Side-chain edits in a minibinder against an ArsR/SmtB transcription factor

The target was an ArsR/SmtB family transcription factor from Micrococcales.

Target sequence: MNEPRTTDPAVSGVPLPRSTAEELAQTLRAVADPTRLQLLSLILGAEEGRATVGQLAEVLGVSQPTITHHVKILVEDGLLMREREKKYIWLSVASERRAALEDLLR

Starting binder sequence: MTKEELEKELAETEAINDVVKAKMADAKRSYKELKAALAGDEKKLSALFKKYMSIMRGLADQDMDLLVYMEQLEIAIEAQ

Backbone model:
Amino acid sequence: MNEPRTTDPAVSGVPLPRSTAEELAQTLRAVADPTRLQLLSLILGAEEGRATVGQLAEVLGVSQPTITHHVKILVEDGLLMREREKKYIWLSVASERRAALEDLLR
Amino acid sequence: MTKEELEKELAETEAINDVVKAKMADAKRSYKELKAALAGDEKKLSALFKKYMSIMRGLADQDMDLLVYMEQLEIAIEAQ
Repeated sequence: MNEPRTTDPAVSGVPLPRSTAEELAQTLRAVADPTRLQLLSLILGAEEGRATVGQLAEVLGVSQPTITHHVKILVEDGLLMREREKKYIWLSVASERRAALEDLLR
Repeated sequence: MTKEELEKELAETEAINDVVKAKMADAKRSYKELKAALAGDEKKLSALFKKYMSIMRGLADQDMDLLVYMEQLEIAIEAQ
């Protein structure tokens, strides 16, 4: 007759799926930067939910190449959309990512 | 360059940028569809994600370079 004994707590839950964890980790890496968080906050708060590269550079006091560097990272993660309208590059948060991003930035 | 040459270069660059944007949209759509089709197969989902990110990094870099170049062309055209 065997009687198992343990005084330590057990881990019995189902883990977050690996692929879900990888996607989340990539998103967290994309936003783990003070400038990128400031960019997202400004865009979410902008009139009609969009801002130009020039507007963001002016507000943050950085060069436009610095803005485009950070925007590239956010676009490849699917957080930002870019659109050329007339002479300007307009940036907006991807609609399917907006709610999660707003919760993060609260 | 003359104004006419600049306008031709802008139009050609716009056409290239449209292709890059279409490729980004296609990659995103393919990823979404394959992700759903592979639900539950974590090894294949992980490989899919890595490939998707590699493709998107390359396309995002191209997209930004083209947008900056088109901005420069428009400035040059206005200076005529």

All structures and outcomes described here were computed, and none was measured in an experiment.

The first variant combined p.Arg29Ala in the binder's first helix with p.Met53Arg and p.Glu78Asp in its second. Arg29 had no lasting contact with the target, Met53 lay against target Gln26, and Glu78 formed a salt bridge with target Lys87. Predicted affinity rose, and the variant became the current lead. Arg53 kept the Gln26 contact and added salt bridges to target Glu76 and Asp77, while Asp78 only grazed Lys87. Placing a positive charge beside an acidic patch probably helped, although the three edits were not tested separately.

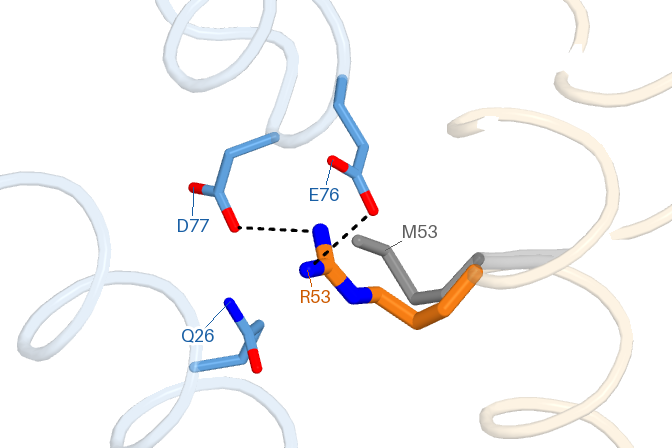
The p.Met53Arg edit, with the old side chain in gray, the new one in orange, and target Gln26, Glu76 and Asp77 in blue. Dashes in these pictures mark polar contacts in a single prediction; the text follows the consensus of the predictions, so the two can differ.

Next came p.Lys21Glu in the first helix, p.Ala39Glu in the loop and p.Glu74Asp in the second helix. Lys21 brushed target Arg82, Ala39 had no steady partner, and Glu74 paired with target Arg84 and Lys86 while touching Lys87. The variant was predicted to bind much more weakly than the current lead and was dropped. It could not be placed reliably on the target, so contacts offered no explanation. The shorter aspartate may have fallen short of its basic partners, but no single edit could be blamed.

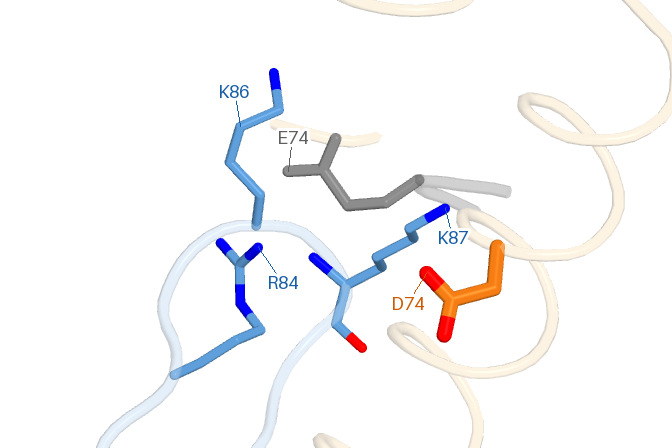
The p.Glu74Asp edit near target Arg84, Lys86 and Lys87, with the variant overlaid on the earlier design's pose.

The edit p.Phe49Leu replaced a second-helix ring that rested against target Glu22, Glu23 and Gln26. Predicted affinity fell sharply, and the current lead stood. Leucine still reached Glu22 and Glu23 but missed Gln26, and binder Arg53 lost its hold on target Glu76. The broad ring seemed to cover this target helix in a way that a smaller, branched side chain could not.

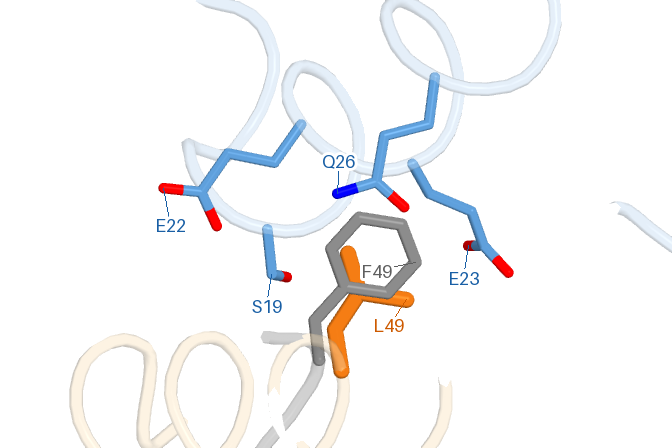
The p.Phe49Leu edit beside target Ser19, Glu22, Glu23 and Gln26.

Farther along the second helix, p.Met64Ala changed a residue nestled against target Thr68, Val71 and Lys72. This variant was predicted to bind far more weakly and was set aside. Alanine managed only a glancing contact with target Arg82, and the salt bridge to target Lys72 passed from binder Asp65 to Asp61. A lone methyl group probably left bare the surface that the long, flexible methionine had buried.

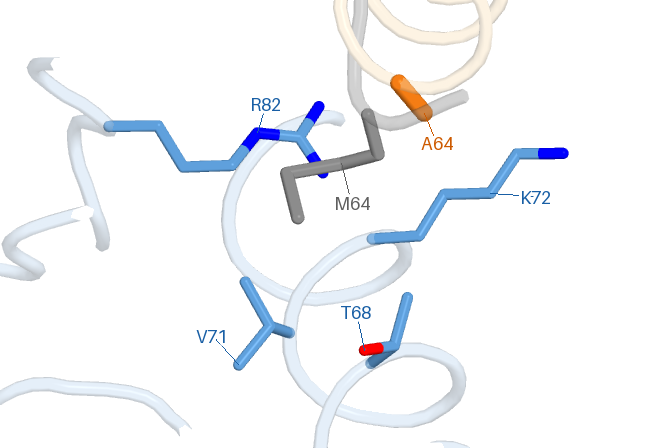
The p.Met64Ala edit with target Thr68, Val71, Lys72 and Arg82.

Another variant brought together p.Arg57Tyr, p.Ala60Arg and p.Val68Ser, all in the second helix. Arg57 and Ala60 both sat against target Glu76, while Val68 skimmed target Thr68 and Ile89. Predicted affinity fell steeply, and none of the edits was kept. No dependable arrangement of the complex emerged. Crowding at position 60 was one possible cause, but its effect could not be separated from the others.

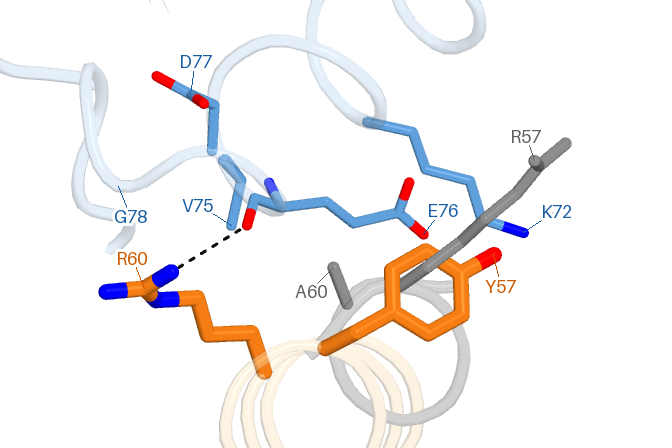
The p.Ala60Arg and p.Arg57Tyr edits with target Lys72, Val75, Glu76, Asp77 and Gly78.

With p.Asp63Leu, the second helix exchanged an aspartate that touched target Arg82 and formed a salt bridge with it. The result was a large fall in predicted affinity, so Asp63 stayed. The variant's position on the target was too uncertain for contacts to be read. Leucine resembles aspartate in shape but has no charge, which suggested that the pairing with arginine mattered.

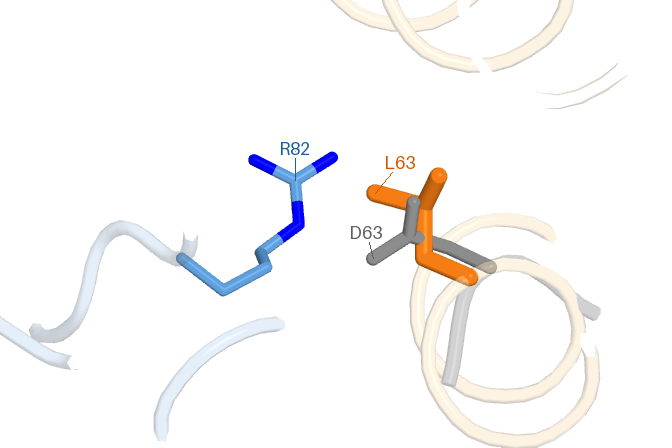
The p.Asp63Leu edit near target Arg82, with the variant superimposed on the earlier design's pose.

One helical turn away, p.Leu67Glu altered a leucine lying among target Arg82, Arg84 and Ile89. The variant was predicted to bind much more weakly and was discarded. Glutamate retained only the Ile89 contact and paired with neither arginine. Arginine has a hydrocarbon stem as well as a charged tip, and this spot apparently called for a nonpolar partner despite the nearby positive charges.

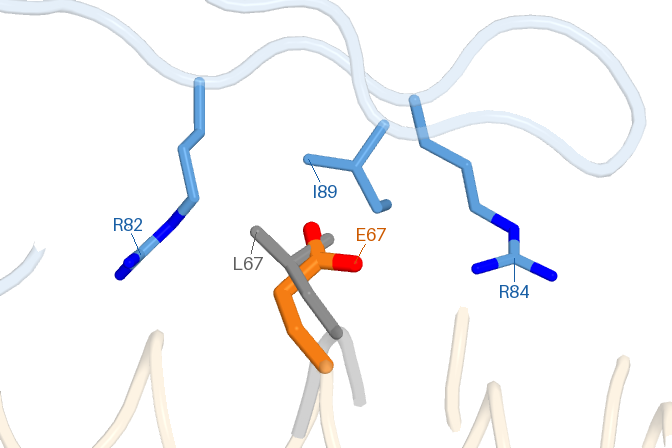
The p.Leu67Glu edit among target Arg82, Arg84 and Ile89.

Near the start of the second helix, p.Leu45Ser replaced a leucine that leaned on target Ser19. Predicted affinity fell far below that of the current lead, which was retained. The new serine hardly reached Ser19, and binder Glu42 lost its hydrogen bonds to that residue, touching target Arg18 instead. Leucine's bulk may have held this end of the interface in register.

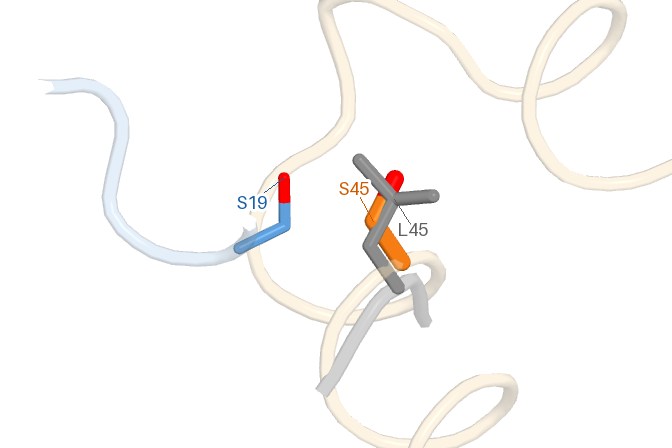
The p.Leu45Ser edit next to target Ser19.

The first-helix edit p.Lys21Glu was then made alone, at the lysine that brushed target Arg82. This variant was predicted to bind much more tightly and became the current lead. Glu21 formed a salt bridge with Arg82, and binder Asp61 gained one with target Lys72. Turning repulsion into attraction was the likely benefit. The earlier loss in a variant containing this edit therefore pointed to p.Ala39Glu, p.Glu74Asp or the combination.

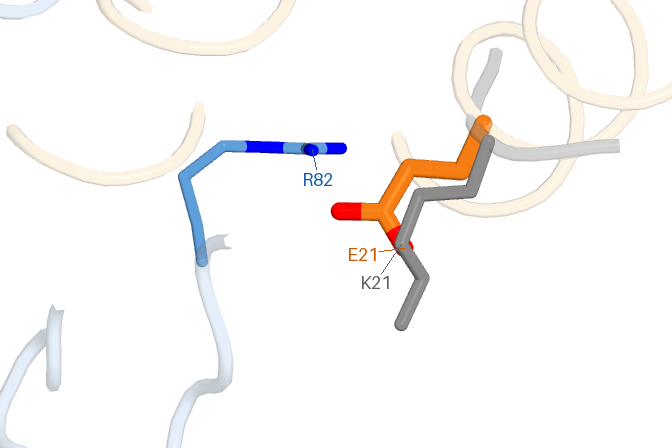
The p.Lys21Glu edit next to target Arg82.

The following variant carried p.Glu21Tyr in the first helix with p.Phe49His and p.Met70Gln in the second. Glu21 paired with target Arg82, Phe49 covered target Glu22, Glu23 and Gln26, and Met70 lay along target Arg84. Predicted affinity fell greatly, and all three edits were rejected. Tyr21 had no steady partner, His49 touched only Glu23, and Gln70 scarcely met Arg84. Each site gave up contact, so any of them could have contributed.

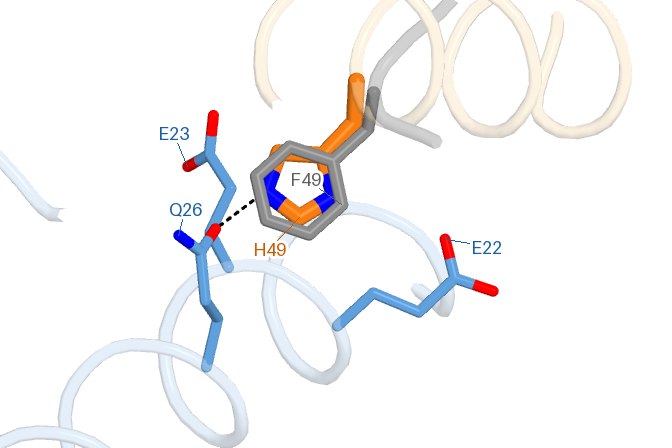
The p.Phe49His edit with target Glu22, Glu23 and Gln26.

The single edit p.Phe49Asp revisited the ring over target Glu22, Glu23 and Gln26. The variant was predicted to bind far more weakly, and Phe49 remained. Aspartate made no lasting contact, and the hydrogen bond from binder Tyr31 to target Glu23 disappeared, as did salt bridges farther off. A short acid probably both lost the ring's coverage and repelled the target's glutamates.

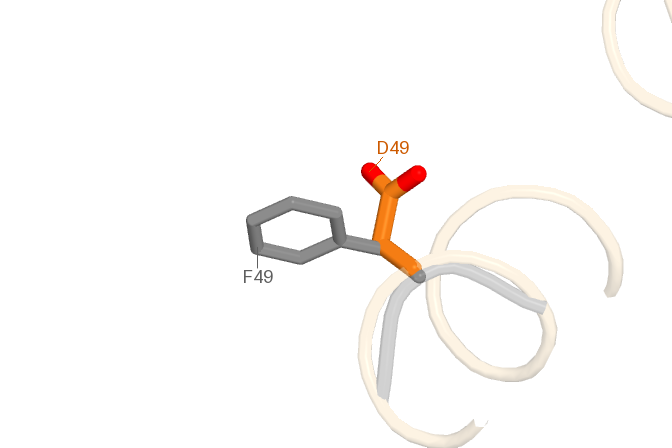
The p.Phe49Asp edit, with the old binder overlaid on the new pose and no target residue near enough to draw.

Late in the first helix, p.Lys35Pro replaced a lysine that formed a salt bridge with target Glu23. Predicted affinity fell, leaving the current lead unchanged. Proline had no steady target contact, and binder Asp61 parted from target Lys72. Besides removing the charge, proline may have disturbed the helix, since its backbone nitrogen cannot donate a hydrogen bond.

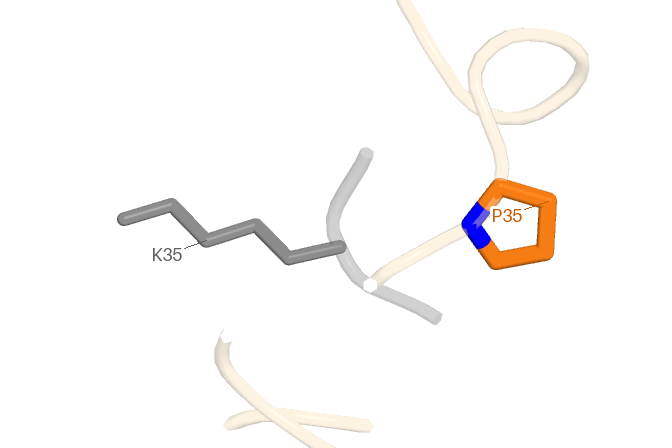
The p.Lys35Pro edit, with the old binder superimposed on the new pose and no target residue within drawing range.

In the second helix, p.Asp65Gln changed an aspartate paired with target Lys72. The variant was predicted to bind much more weakly and went no further. Glutamine found no stable partner, while binder Ala60 slipped off target Val75 and binder Met64 off target Arg82. The salt bridge had plausibly helped to seat the middle of the helix, a job that a neutral amide did not take over.

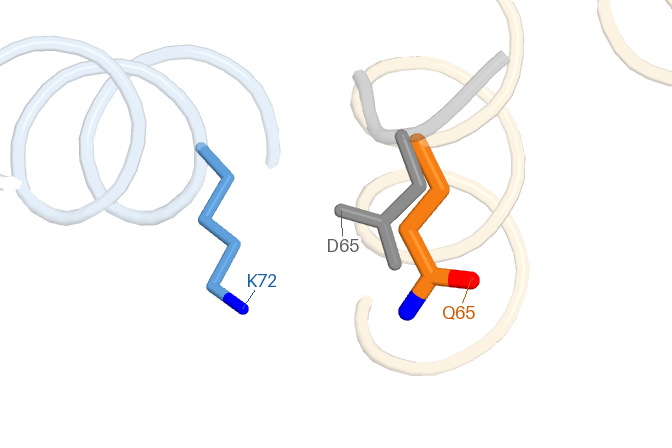
The p.Asp65Gln edit beside target Lys72.

The edit p.Arg53Asn addressed the second-helix arginine, which was hydrogen-bonded to target Gln26 and bridged to target Glu76 and Asp77. A steep fall in predicted affinity followed, and Arg53 was kept. Asparagine preserved the hydrogen bond but neither salt bridge. Together with the earlier replacement of methionine, this suggested that the position needed positive charge as well as reach.

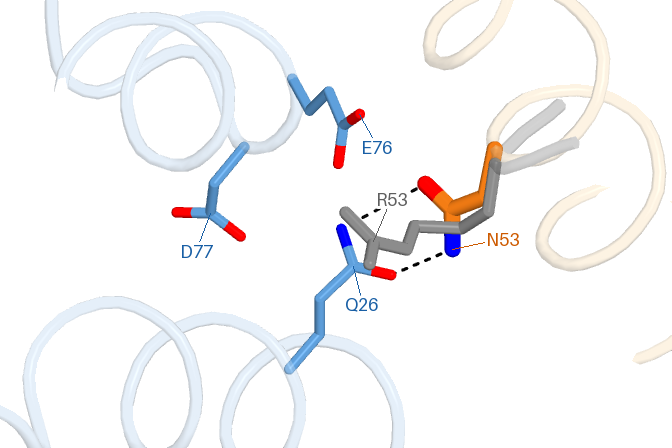
The p.Arg53Asn edit with target Gln26, Glu76 and Asp77.

In the middle of the second helix, p.Ala60Glu replaced an alanine tucked against target Val75 and Glu76. This variant was predicted to bind far more weakly and was not adopted. Glutamate kept those contacts and added a hydrogen bond to the Glu76 backbone, but binder Glu21 and Met64 both lost touch with target Arg82. Extra bulk, and an acid beside an acid, probably cost more than the new bond repaid.

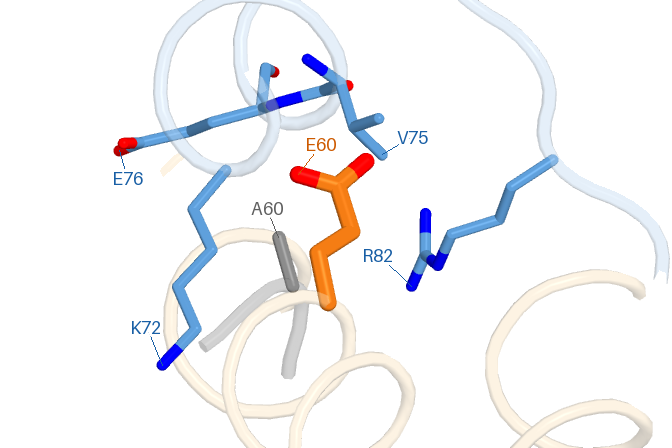
The p.Ala60Glu edit with target Lys72, Val75, Glu76 and Arg82.

The same alanine, against target Val75 and Glu76, was next changed by p.Ala60Met. Predicted affinity again fell sharply, and Ala60 stayed. Methionine touched only Val75, while binder Asp61 eased away from target Lys72 and binder Val68 from target Thr68. Since a neutral side chain fared poorly too, limited room was the simplest inference, and it also fitted the earlier variant with arginine here.

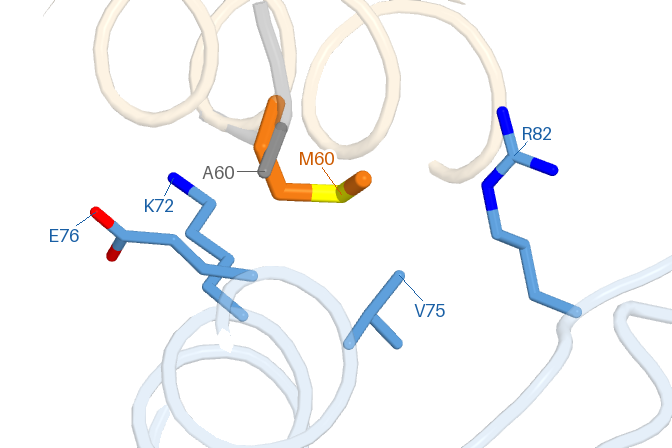
The p.Ala60Met edit with target Lys72, Val75, Glu76 and Arg82.

Toward the end of the second helix, p.Glu71Gln altered a glutamate resting on target Tyr88. The variant was predicted to bind more tightly and became the current lead. Glutamine formed a hydrogen bond with the backbone of target Lys87 and settled against Lys87 and Ile89. Binder Glu74 and Ile75 also gained contact with target Lys86 and Lys87, respectively, although binder Asp61 let go of target Lys72. Unlike a carboxylate, an amide can donate a hydrogen bond, which may have suited this target loop.

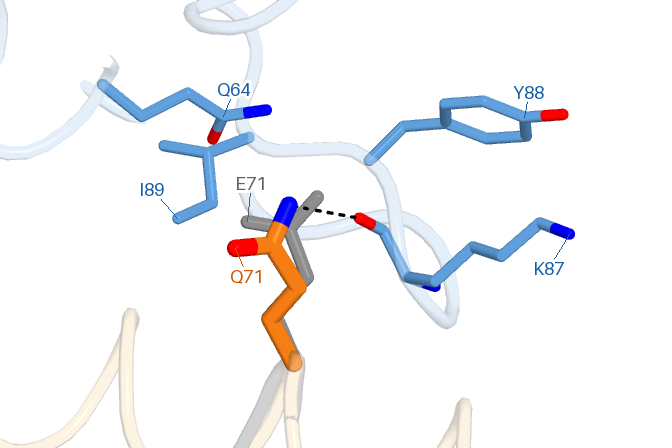
The p.Glu71Gln edit with target Gln64, Lys87, Tyr88 and Ile89.

That variant was the best overall. It carried p.Lys21Glu, p.Arg29Ala, p.Met53Arg, p.Glu71Gln and p.Glu78Asp, had a confidently modelled interface, and was predicted to bind much more tightly than the starting binder.

Final binder sequence: MTKEELEKELAETEAINDVVEAKMADAKASYKELKAALAGDEKKLSALFKKYRSIMRGLADQDMDLLVYMQQLEIAIDAQ

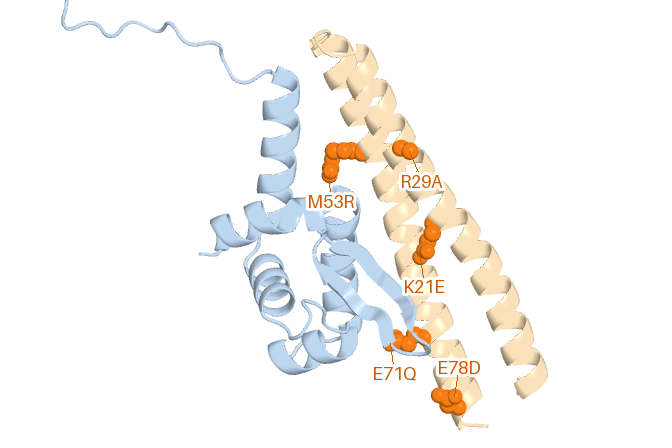
The whole final complex, with the target in pale blue, the binder in pale orange, and side chains that differ from the start as orange spheres.

Against this target, the predictions favored a binder whose second helix carried most of the interface on a row of well-fitted nonpolar side chains. These were leucine at position 45 against target Ser19, phenylalanine at 49 across target Glu22, Glu23 and Gln26, methionine at 64 by target Thr68 and Val71, and leucine at 67 among target Arg82, Arg84 and Ile89. Position 60, close against target Val75 and Glu76, did best as a small alanine.

Around that row, the predictions favored charges matched to each local patch. Binder Lys35 faced target Glu23, and the long Arg53 reached target Glu76 and Asp77. Acids at binder positions 63, 65 and 74 met target Arg82, Lys72 and Arg84, respectively, although position 74 was never edited alone. Glutamate was preferred to lysine at 21, even though its salt bridge to target Arg82 was not a steady feature of the final model. At 71, a neutral amide able to bond with the target's loop backbone outdid an acid.

The predictions argued against shrinking binder residues 45, 49, 53 or 64, enlarging residue 60, placing an acid at 49 or 67, neutralizing 63 or 65, and putting proline in the helix at 35.